# A minibinder at the sheet edge of an IS200-family transposase

The target was an IS200-family transposase from Clostridia, possibly a single domain of the protein. Its binding site comprised the edge of a β-sheet, the adjoining sheet face, and nearby loops and helix.

Target sequence: MNTYKSTRHAKFLINYHFVWIPKYRKDFLKDPEVKKTVEETIQELSKAYKFDILALEIMPDHIHLFISALPRHSPSELINVIKGATGRKIGQNFPQYKQKDSVWTRAYFVATAGNVSADTIKRYIESQWKVEKDG

Starting minibinder, 85 residues: MSPDLRALVRFLRRVADKPNLRAEFQPDDDKDDDAVIEIFFTNSDGSIRITFNLDDDEDPDDVRILLRIILETLLFFLLERKEEQ

Folding the sequences together gives this model.
Amino acid sequence: MNTYKSTRHAKFLINYHFVWIPKYRKDFLKDPEVKKTVEETIQELSKAYKFDILALEIMPDHIHLFISALPRHSPSELINVIKGATGRKIGQNFPQYKQKDSVWTRAYFVATAGNVSADTIKRYIESQWKVEKDG
Amino acid sequence: MSPDLRALVRFLRRVADKPNLRAEFQPDDDKDDDAVIEIFFTNSDGSIRITFNLDDDEDPDDVRILLRIILETLLFFLLERKEEQ
């Protein structure tokens, strides 16, 4: 039953679904260059913090990020780094969007899933684009 | 606690009585800790744990958007459960 404990090379991967939004409902995520900056920054962080990006969808009013990571860093540490780095890069590259405080809300949402299929969560995230296109 | 967060909490408590769903809230939502809501959905595949961290200073209209997305996520997960039957 506990074969996980008997396997010294077994790794414990955790899937995190993060959602966060621009502060004050700002619409800078509609700007394709902002979207590109956010995407590139998250990809750089994935190498530094060693997580895999399973899905990333940048909607006009929020971001869905679905990752797979070892439990080395807590979900709060990861989202704080991601929001911090992307927020700083947005302010640096796009002064017209710079704010005195962070461009992101402090609030965020994280969901962890043990055995729920990654395809299920990925499909949900990708369907957000279809719903917005039809609306 | 914002009115929208209160409504979401009431909805989640109704859903929590379903056989394949269980919601657990951090116990002291009458206190300073109402900014953290932990929801634990369980089924045969395991659990989904949702943490919502809310600052007292957060703009209430921003909170409304985030709560909408949480609700949409939960509804999608409920609909996905139907495929197991």
């Amino acid at each position: 039953m506990n074969t996980y404990k008997s396997t010294r090379h077994a790794k414990f991967l955790i899937n995190y679904h993060f959602v966060w939004i621009p502060k004050y409902r700002k619409d800078f995520l509609k700007d394709p260059e902002v979207k590109k900056t956010v995407e590139e920054t998250i990809q750089e962080l994935s190498k530094a913090y060693k997580f895999d990006i399973l899905a990333l969808e940048i909607m006009p009013d929020h971001i869905h990020l679905f990752i797979s990571a070892l439990p080395r860093h807590s979900p709060s540490e990861l989202i704080n780094v991601i929001k911090g780095a992307t927020g700083r890069k947005i302010g640096q590259n796009f002064p017209q969007y710079k704010q005195k405080d962070s461009v992101w809300t402090r609030a965020y949402f994280v969901a962890t899933a043990g055995n729920v299929s990654a395809d299920t969560i990925k499909r949900y995230i990708e369907s957000q684009w279809k719903v917005e296109k039809d609306g | 606690m914002s009115p929208d967060l209160r409504a979401l909490v009431r909805f989640l408590r109704r859903v929590a009585d379903k056989p394949n769903l269980r919601a657990e809230f951090q116990p002291d939502d009458d206190k300073d800790d109402d900014a953290v809501i932990e929801i634990f959905f369980t089924n045969s595949d395991g659990s989904i744990r949702i943490t919502f961290n809310l600052d007292d200073d957060e703009d209430p209209d921003d909170v409304r958007i985030l709560l909408r997305i949480i609700l949409e996520t939960l509804l999608f997960f409920l609909l996905e459960r139907k495929e197991e039957q």

The binder's strand 3 paired with the target backbone along Y108, V110 and T112. Its helix 2 lay across target I21, F109 and Y124, and the acidic loop between the two faced target R25 and R106.

All structures and outcomes were computed rather than measured, with each effect judged by comparing predicted interfaces. Each variant was made from the template, meaning the best design up to that point.

## Strand 3 and the length of helix 2

The first variant, T51K with E80A in the binder, was predicted to be harmless but no improvement, so the template stayed. K51 kept the backbone hydrogen bond to target V110, which needs no particular side chain. On helix 2, A80 gave up a salt bridge to target R123 and only grazed V116 and T120, while binder E84 gained a hydrogen bond to target T120.

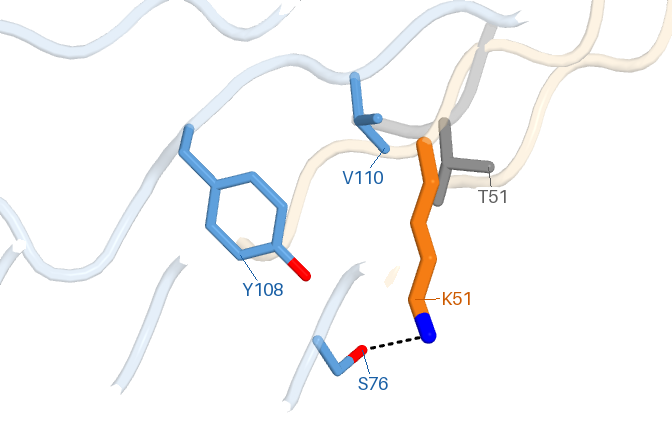
Binder T51K near target S76, Y108 and V110, with the old side chain in gray, the new in orange and target residues in blue. Throughout, dashed lines are the polar contacts of just the one model drawn; the text follows the consensus of the predictions, so the two can differ.

D45Y with I69F left the predicted binding about the same and was not kept. Loop residue D45 had brushed target G114, N115 and V116, whereas tyrosine found no stable partner. On helix 2, F69 rested against target V19 and H62 as isoleucine had, so the larger ring reached nothing new.

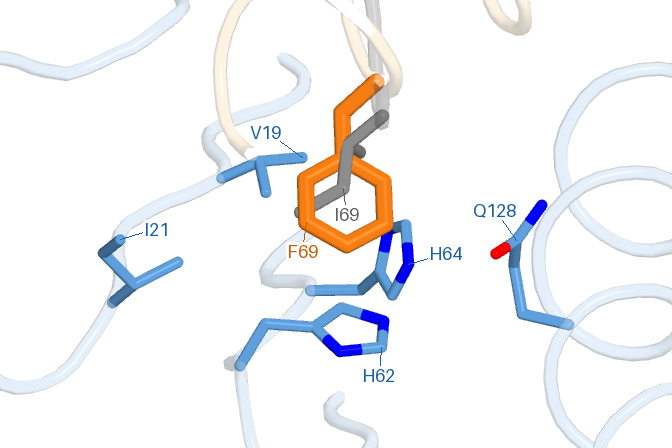
Binder I69F among target V19, I21, H62 and H64.

I65L with F77Y was a predicted gain and became the template. Both sat on helix 2. F77 had made no lasting contact, but Y77 hydrogen-bonded to target H17 and lay against A111, A113 and I121. L65 retained target I21 and R25 and added target D61. The tyrosine hydroxyl may have anchored its ring in a nonpolar patch, although the pair's contributions could not be separated.

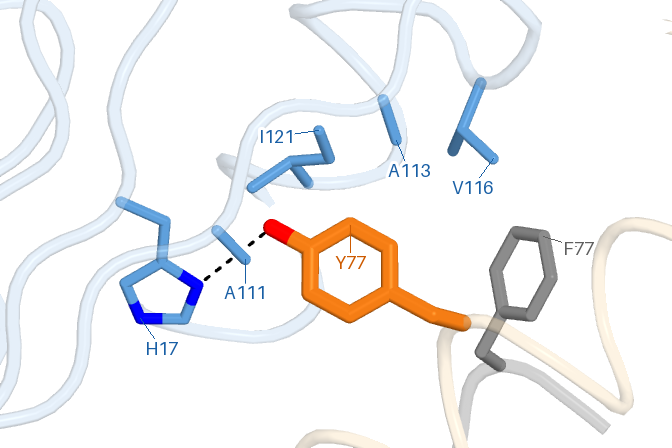
Binder F77Y with target H17, A111, A113 and I121.

D55H with L65D was neutral in the model and was set aside. In the acidic loop, H55 replaced a salt bridge to target R106 with a hydrogen bond, and binder D57 took up a bridge to that arginine. D65 lost target I21 and D61, keeping only R25. Aspartate suits a nonpolar neighbor poorly, but the new loop contacts may have compensated.

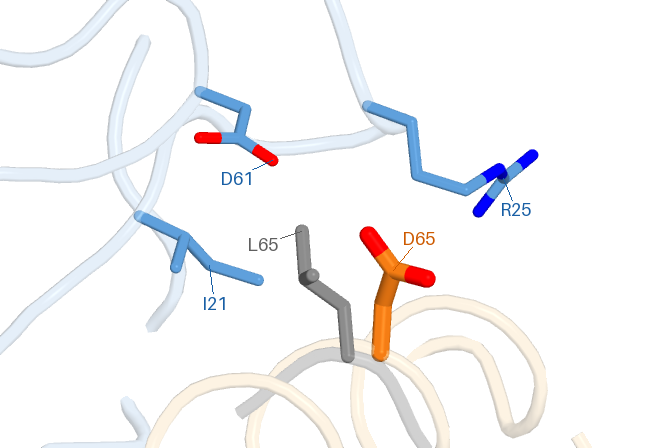
Binder L65D beside target I21, R25 and D61.

With T51M and E72W, the design was no more likely to bind, by the model, and the template stood. M51 preserved the strand pairing with target V110 and extended to P75. On helix 2, E72 had only skimmed target Y124, and the much larger tryptophan held no consistent contact.

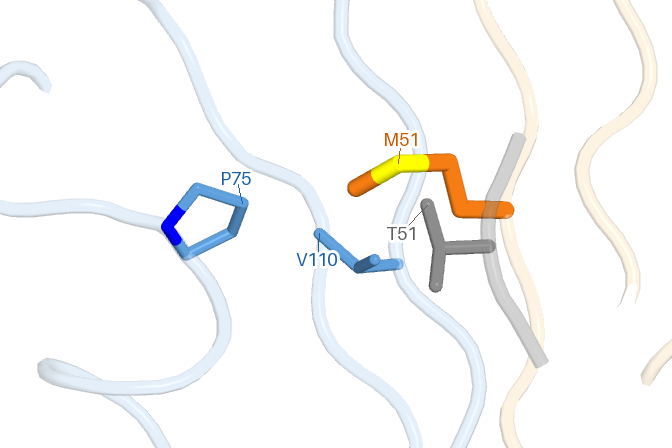
Binder T51M beside target P75 and V110.

## The binder loops and the target helix

D33P with D55L was predicted to be harmless, without a benefit to carry forward. Loop position 33 had no regular target partner as either residue. L55 still leaned on target R106 but could not form a salt bridge, suggesting that a charge at binder position 55 was dispensable.

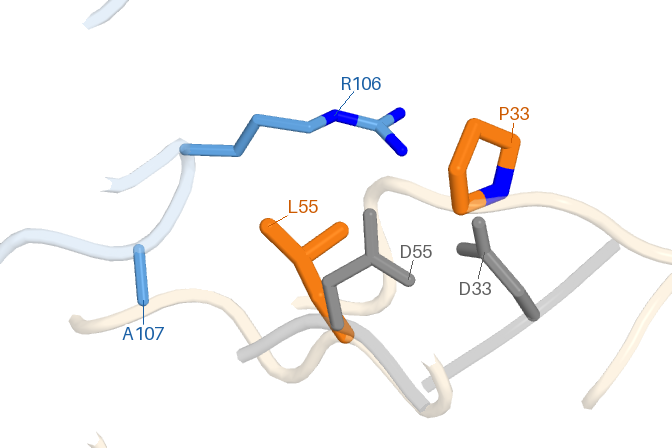
Binder D55L and D33P, with target R106 and A107.

Pairing D55H with F76M brought no predicted change, and neither was retained. Binder H55 again hydrogen-bonded to target R106 while binder D57 supplied the salt bridge. On helix 2, F76 had covered target T120, I121 and Y124, whereas M76 settled on none of them. The aromatic ring therefore seemed less important than its contacts implied.

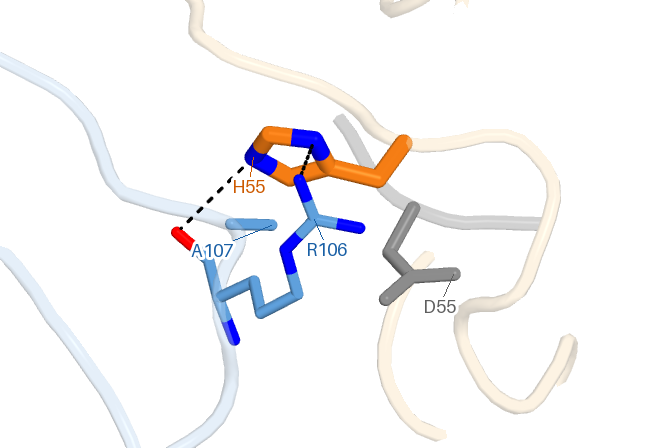
Binder D55H next to target R106 and A107.

F76A with E80W also came out level in the prediction, leaving the template unchanged. A76 touched only target Y124, while W80 spread over T120, R123 and Y124, where glutamate had met just T120. Bulk added one helical turn along may have offset the bulk removed.

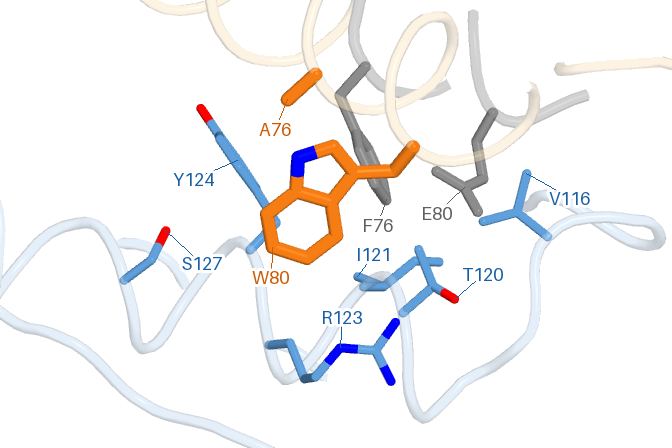
Binder E80W and F76A facing target T120, I121, R123 and Y124.

## The sheet face and the loops bearing target R106 and R25

D34M with I69L was predicted to be helpful, and both entered the template. I69 had contacted target H62, whereas L69 reached V19 and F109 as well, and binder L66 also gained target F109. Leucine branches farther from the backbone than isoleucine, which may have fitted this nonpolar surface better. On strand 2, M34 lightly touched target Y108 where aspartate had lacked a partner, so it too could have contributed.

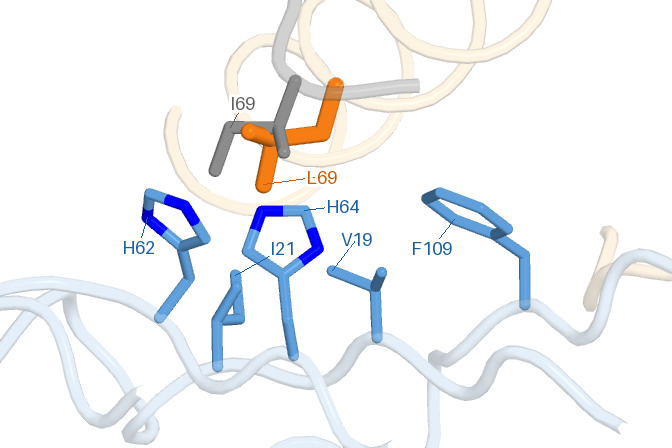
Binder I69L among target V19, I21, H62, H64 and F109.

I48F with E58K was a predicted loss and was discarded. E58 had lain along target T105, R106 and A107, hydrogen-bonding to the backbone of the latter two, and K58 lost all of this. A carboxylate can accept hydrogen bonds from backbone amides, while lysine cannot and may also be repelled by the arginine. On strand 3, F48 reached target F109 and A111, but binder L66 and L69 both lost target F109, making crowding another possible cause.

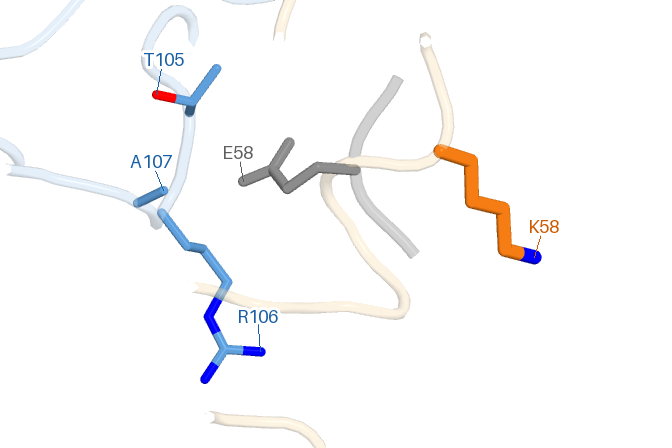
Binder E58K at target T105, R106 and A107.

E58D with E80A made the design more likely to bind, by the model, and gave the next template. The shorter D58 kept the hydrogen bonds to the backbone of target R106 and A107, and binder N53 gained backbone pairing with target Y108. A80 largely withdrew from target V116 and T120, while binder E84 bonded to the backbone of target S117. Since E80A had appeared earlier in a neutral pair, a closer-fitting loop was a plausible but unproven explanation.

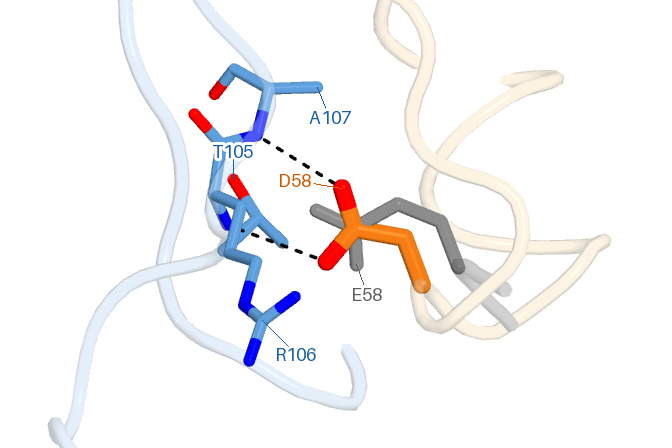
Binder E58D at target T105, R106 and A107.

R49I with D57A was predicted to be harmful and was dropped. On strand 3, I49 maintained the backbone hydrogen bond to target T112, but A57 lost the salt bridge to target R106. Binder N53 also let go of target R106 and A107, and binder F41 of target N115. Removing the acid may have loosened the loop, though losing the binder's arginine could also have mattered.

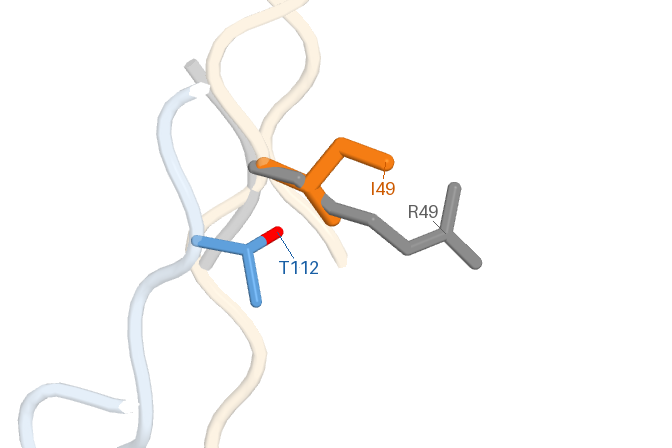
Binder R49I opposite target T112.

Binder substitutions D61A and L66M made little predicted difference and were not adopted. Near the start of helix 2, A61 still touched target R25, without the salt bridge. M66 kept leucine's contacts with target A107, Y108 and F109 and added I21, while binder D58 slipped from target T105 and R106. The added packing may have balanced these losses.

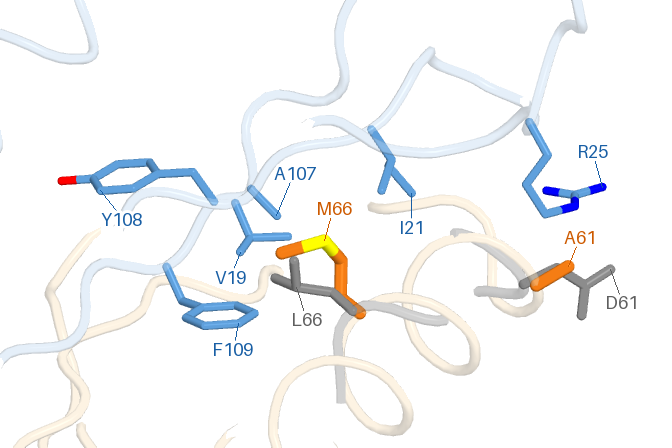
Binder L66M and D61A with target I21, R25, A107, Y108 and F109.

## The packing faces of helix 2 and strand 3

F52M with Y77A produced a large predicted loss, so the template was retained. On strand 3, M52 met target F109 as phenylalanine had. A77, however, lost the hydrogen bond to target H17 and the packing against A111, A113 and I121, leaving a faint touch on T120. Emptying that patch was the likelier cause, consistent with the earlier gain involving F77Y, although F52M was not tested alone.

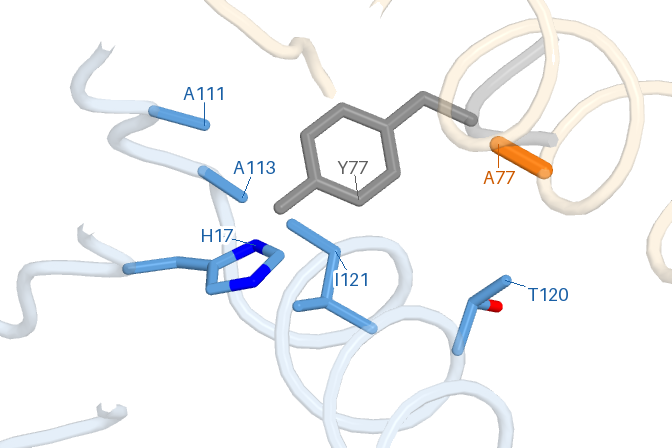
Binder Y77A with target H17, A111, A113, T120 and I121.

F76M with R81A was predicted to be helpful and was carried forward as the template. M76 kept target Y124 and exchanged T120 and I121 for W129, a reasonable partner because methionine packs well against aromatic rings. A81 only brushed target N115, where arginine had rested. Binder Y77 gained packing against target H17, and binder A80 against target V116 and Y124. F76M had been neutral alongside D55H, so the gain may have depended on R81A or on the intervening changes to the template.

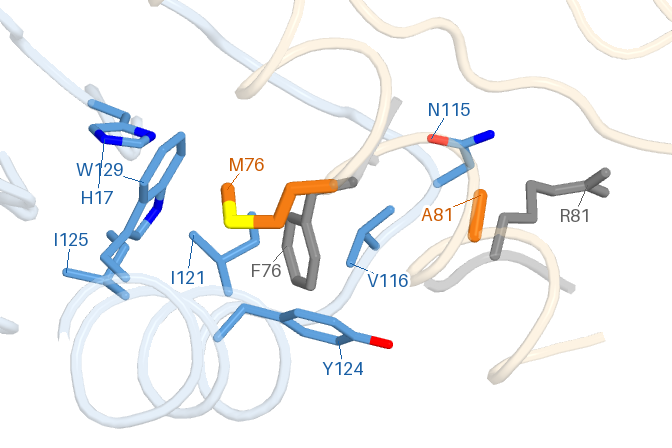
Binder F76M and R81A with target N115, V116, I121, Y124 and W129.

With I48M and M76K, the design was far less likely to bind, by the model, and the variant was rejected. M48 reached target A111, while binder I50 lost target F109. K76 left target Y124, stayed against W129 and hydrogen-bonded to the backbone of Q128. A charge beside this aromatic surface may have cost more than the new bond returned. As with I48F, the substitution at 48 could also have disturbed packing around target F109.

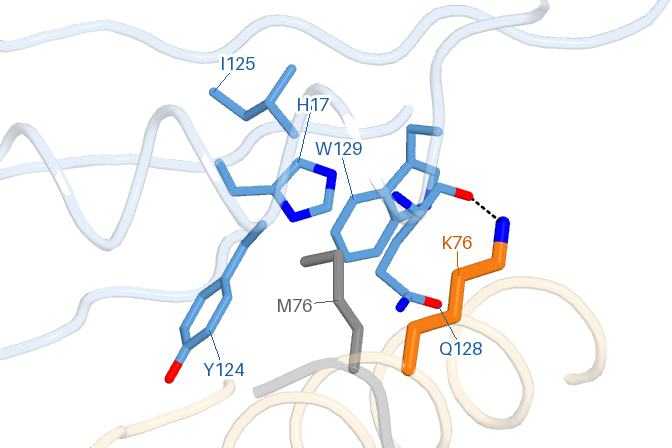
Binder M76K near target Y124, I125, Q128 and W129.

R49M with L65A gave a predicted loss and was not kept. M49 preserved the backbone bond to target T112, whereas A65 lost target I21 and D61 and retained R25. Yet L65D had shed the same contacts in a neutral variant, so these alone did not explain the result. Both variants replacing binder R49 fared worse, hinting at a role for its side chain that the contacts did not reveal.

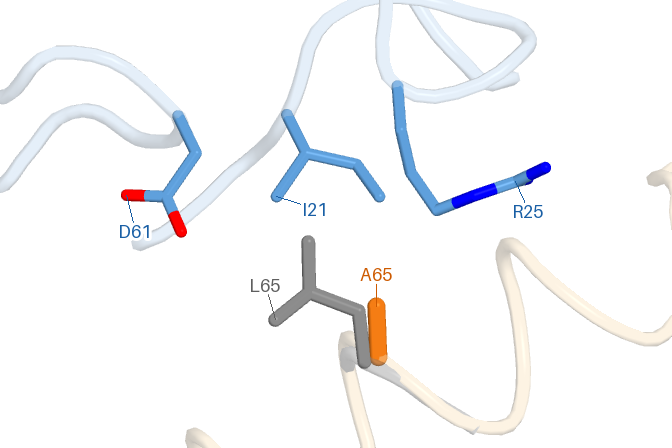
Binder L65A beside target I21, R25 and D61.

L69A with I70P was predicted to be very harmful, and the template stayed as it was. A69 kept target H62 but no longer reached F109, while P70 still touched that ring as isoleucine had. Proline lacks the amide hydrogen needed in the middle of a helix, so strain in helix 2 may have compounded the reduced packing.

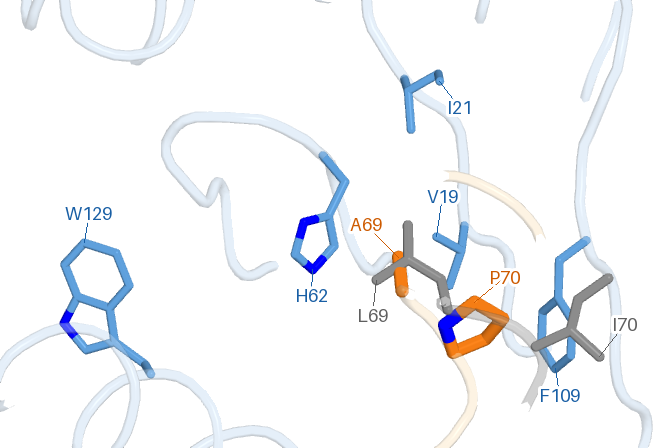
Binder L69A and I70P with target V19, I21, H62 and F109.

## The interface as a whole

The best design was the template formed by F76M with R81A. It carried D34M, E58D, I65L, I69L, F76M, Y77 from F77Y, E80A and R81A, and by the model it was far more likely to bind than the starting design, with a confidently predicted interface.

Final sequence: MSPDLRALVRFLRRVADKPNLRAEFQPDDDKDDMAVIEIFFTNSDGSIRITFNLDDDDDPDDVRLLLRLILETLLMYLLAAKEEQ

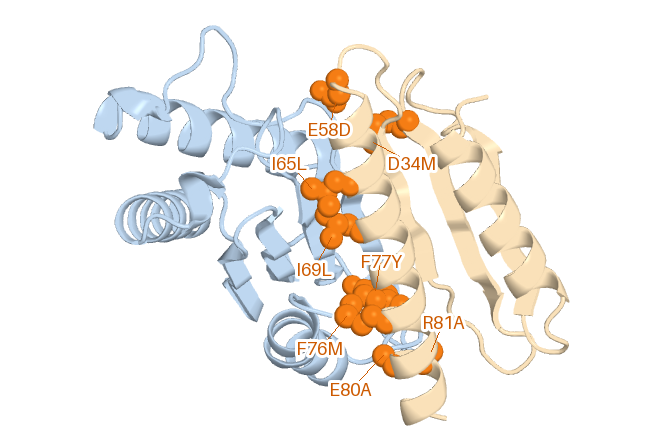
The final complex, with the target in pale blue, the binder in pale orange and side chains that differ from the start as orange spheres.

The predictions favored a binder that paired with the target's sheet edge and covered the adjoining face with nonpolar side chains. Binder positions 47, 49, 51 and 53 hydrogen-bonded to the target backbone, with 51 tolerating lysine or methionine. Binder I50, F52, L66, L69, I70 and T73 surrounded target F109. Farther along helix 2, the favored residues were tyrosine at 77, bridging target H17 and a nonpolar patch, methionine at 76 against target Y124 and W129, and alanines at 80 and 81.

At the other end, the predictions favored acidic binder residues: a short one at 58 for the backbone of target R106 and A107, D57 for target R106, and D59 and D62, which were never varied, for target R25. Charges at binder 55 and 61 appeared optional.

Because substitutions came in pairs, the cautions remained inferences. The predictions argued against lysine at binder 58 or 76, alanine at 69 or 77, proline within helix 2, and phenylalanine or methionine at 48, and less clearly against replacing R49 or trimming D57 or L65 to alanine.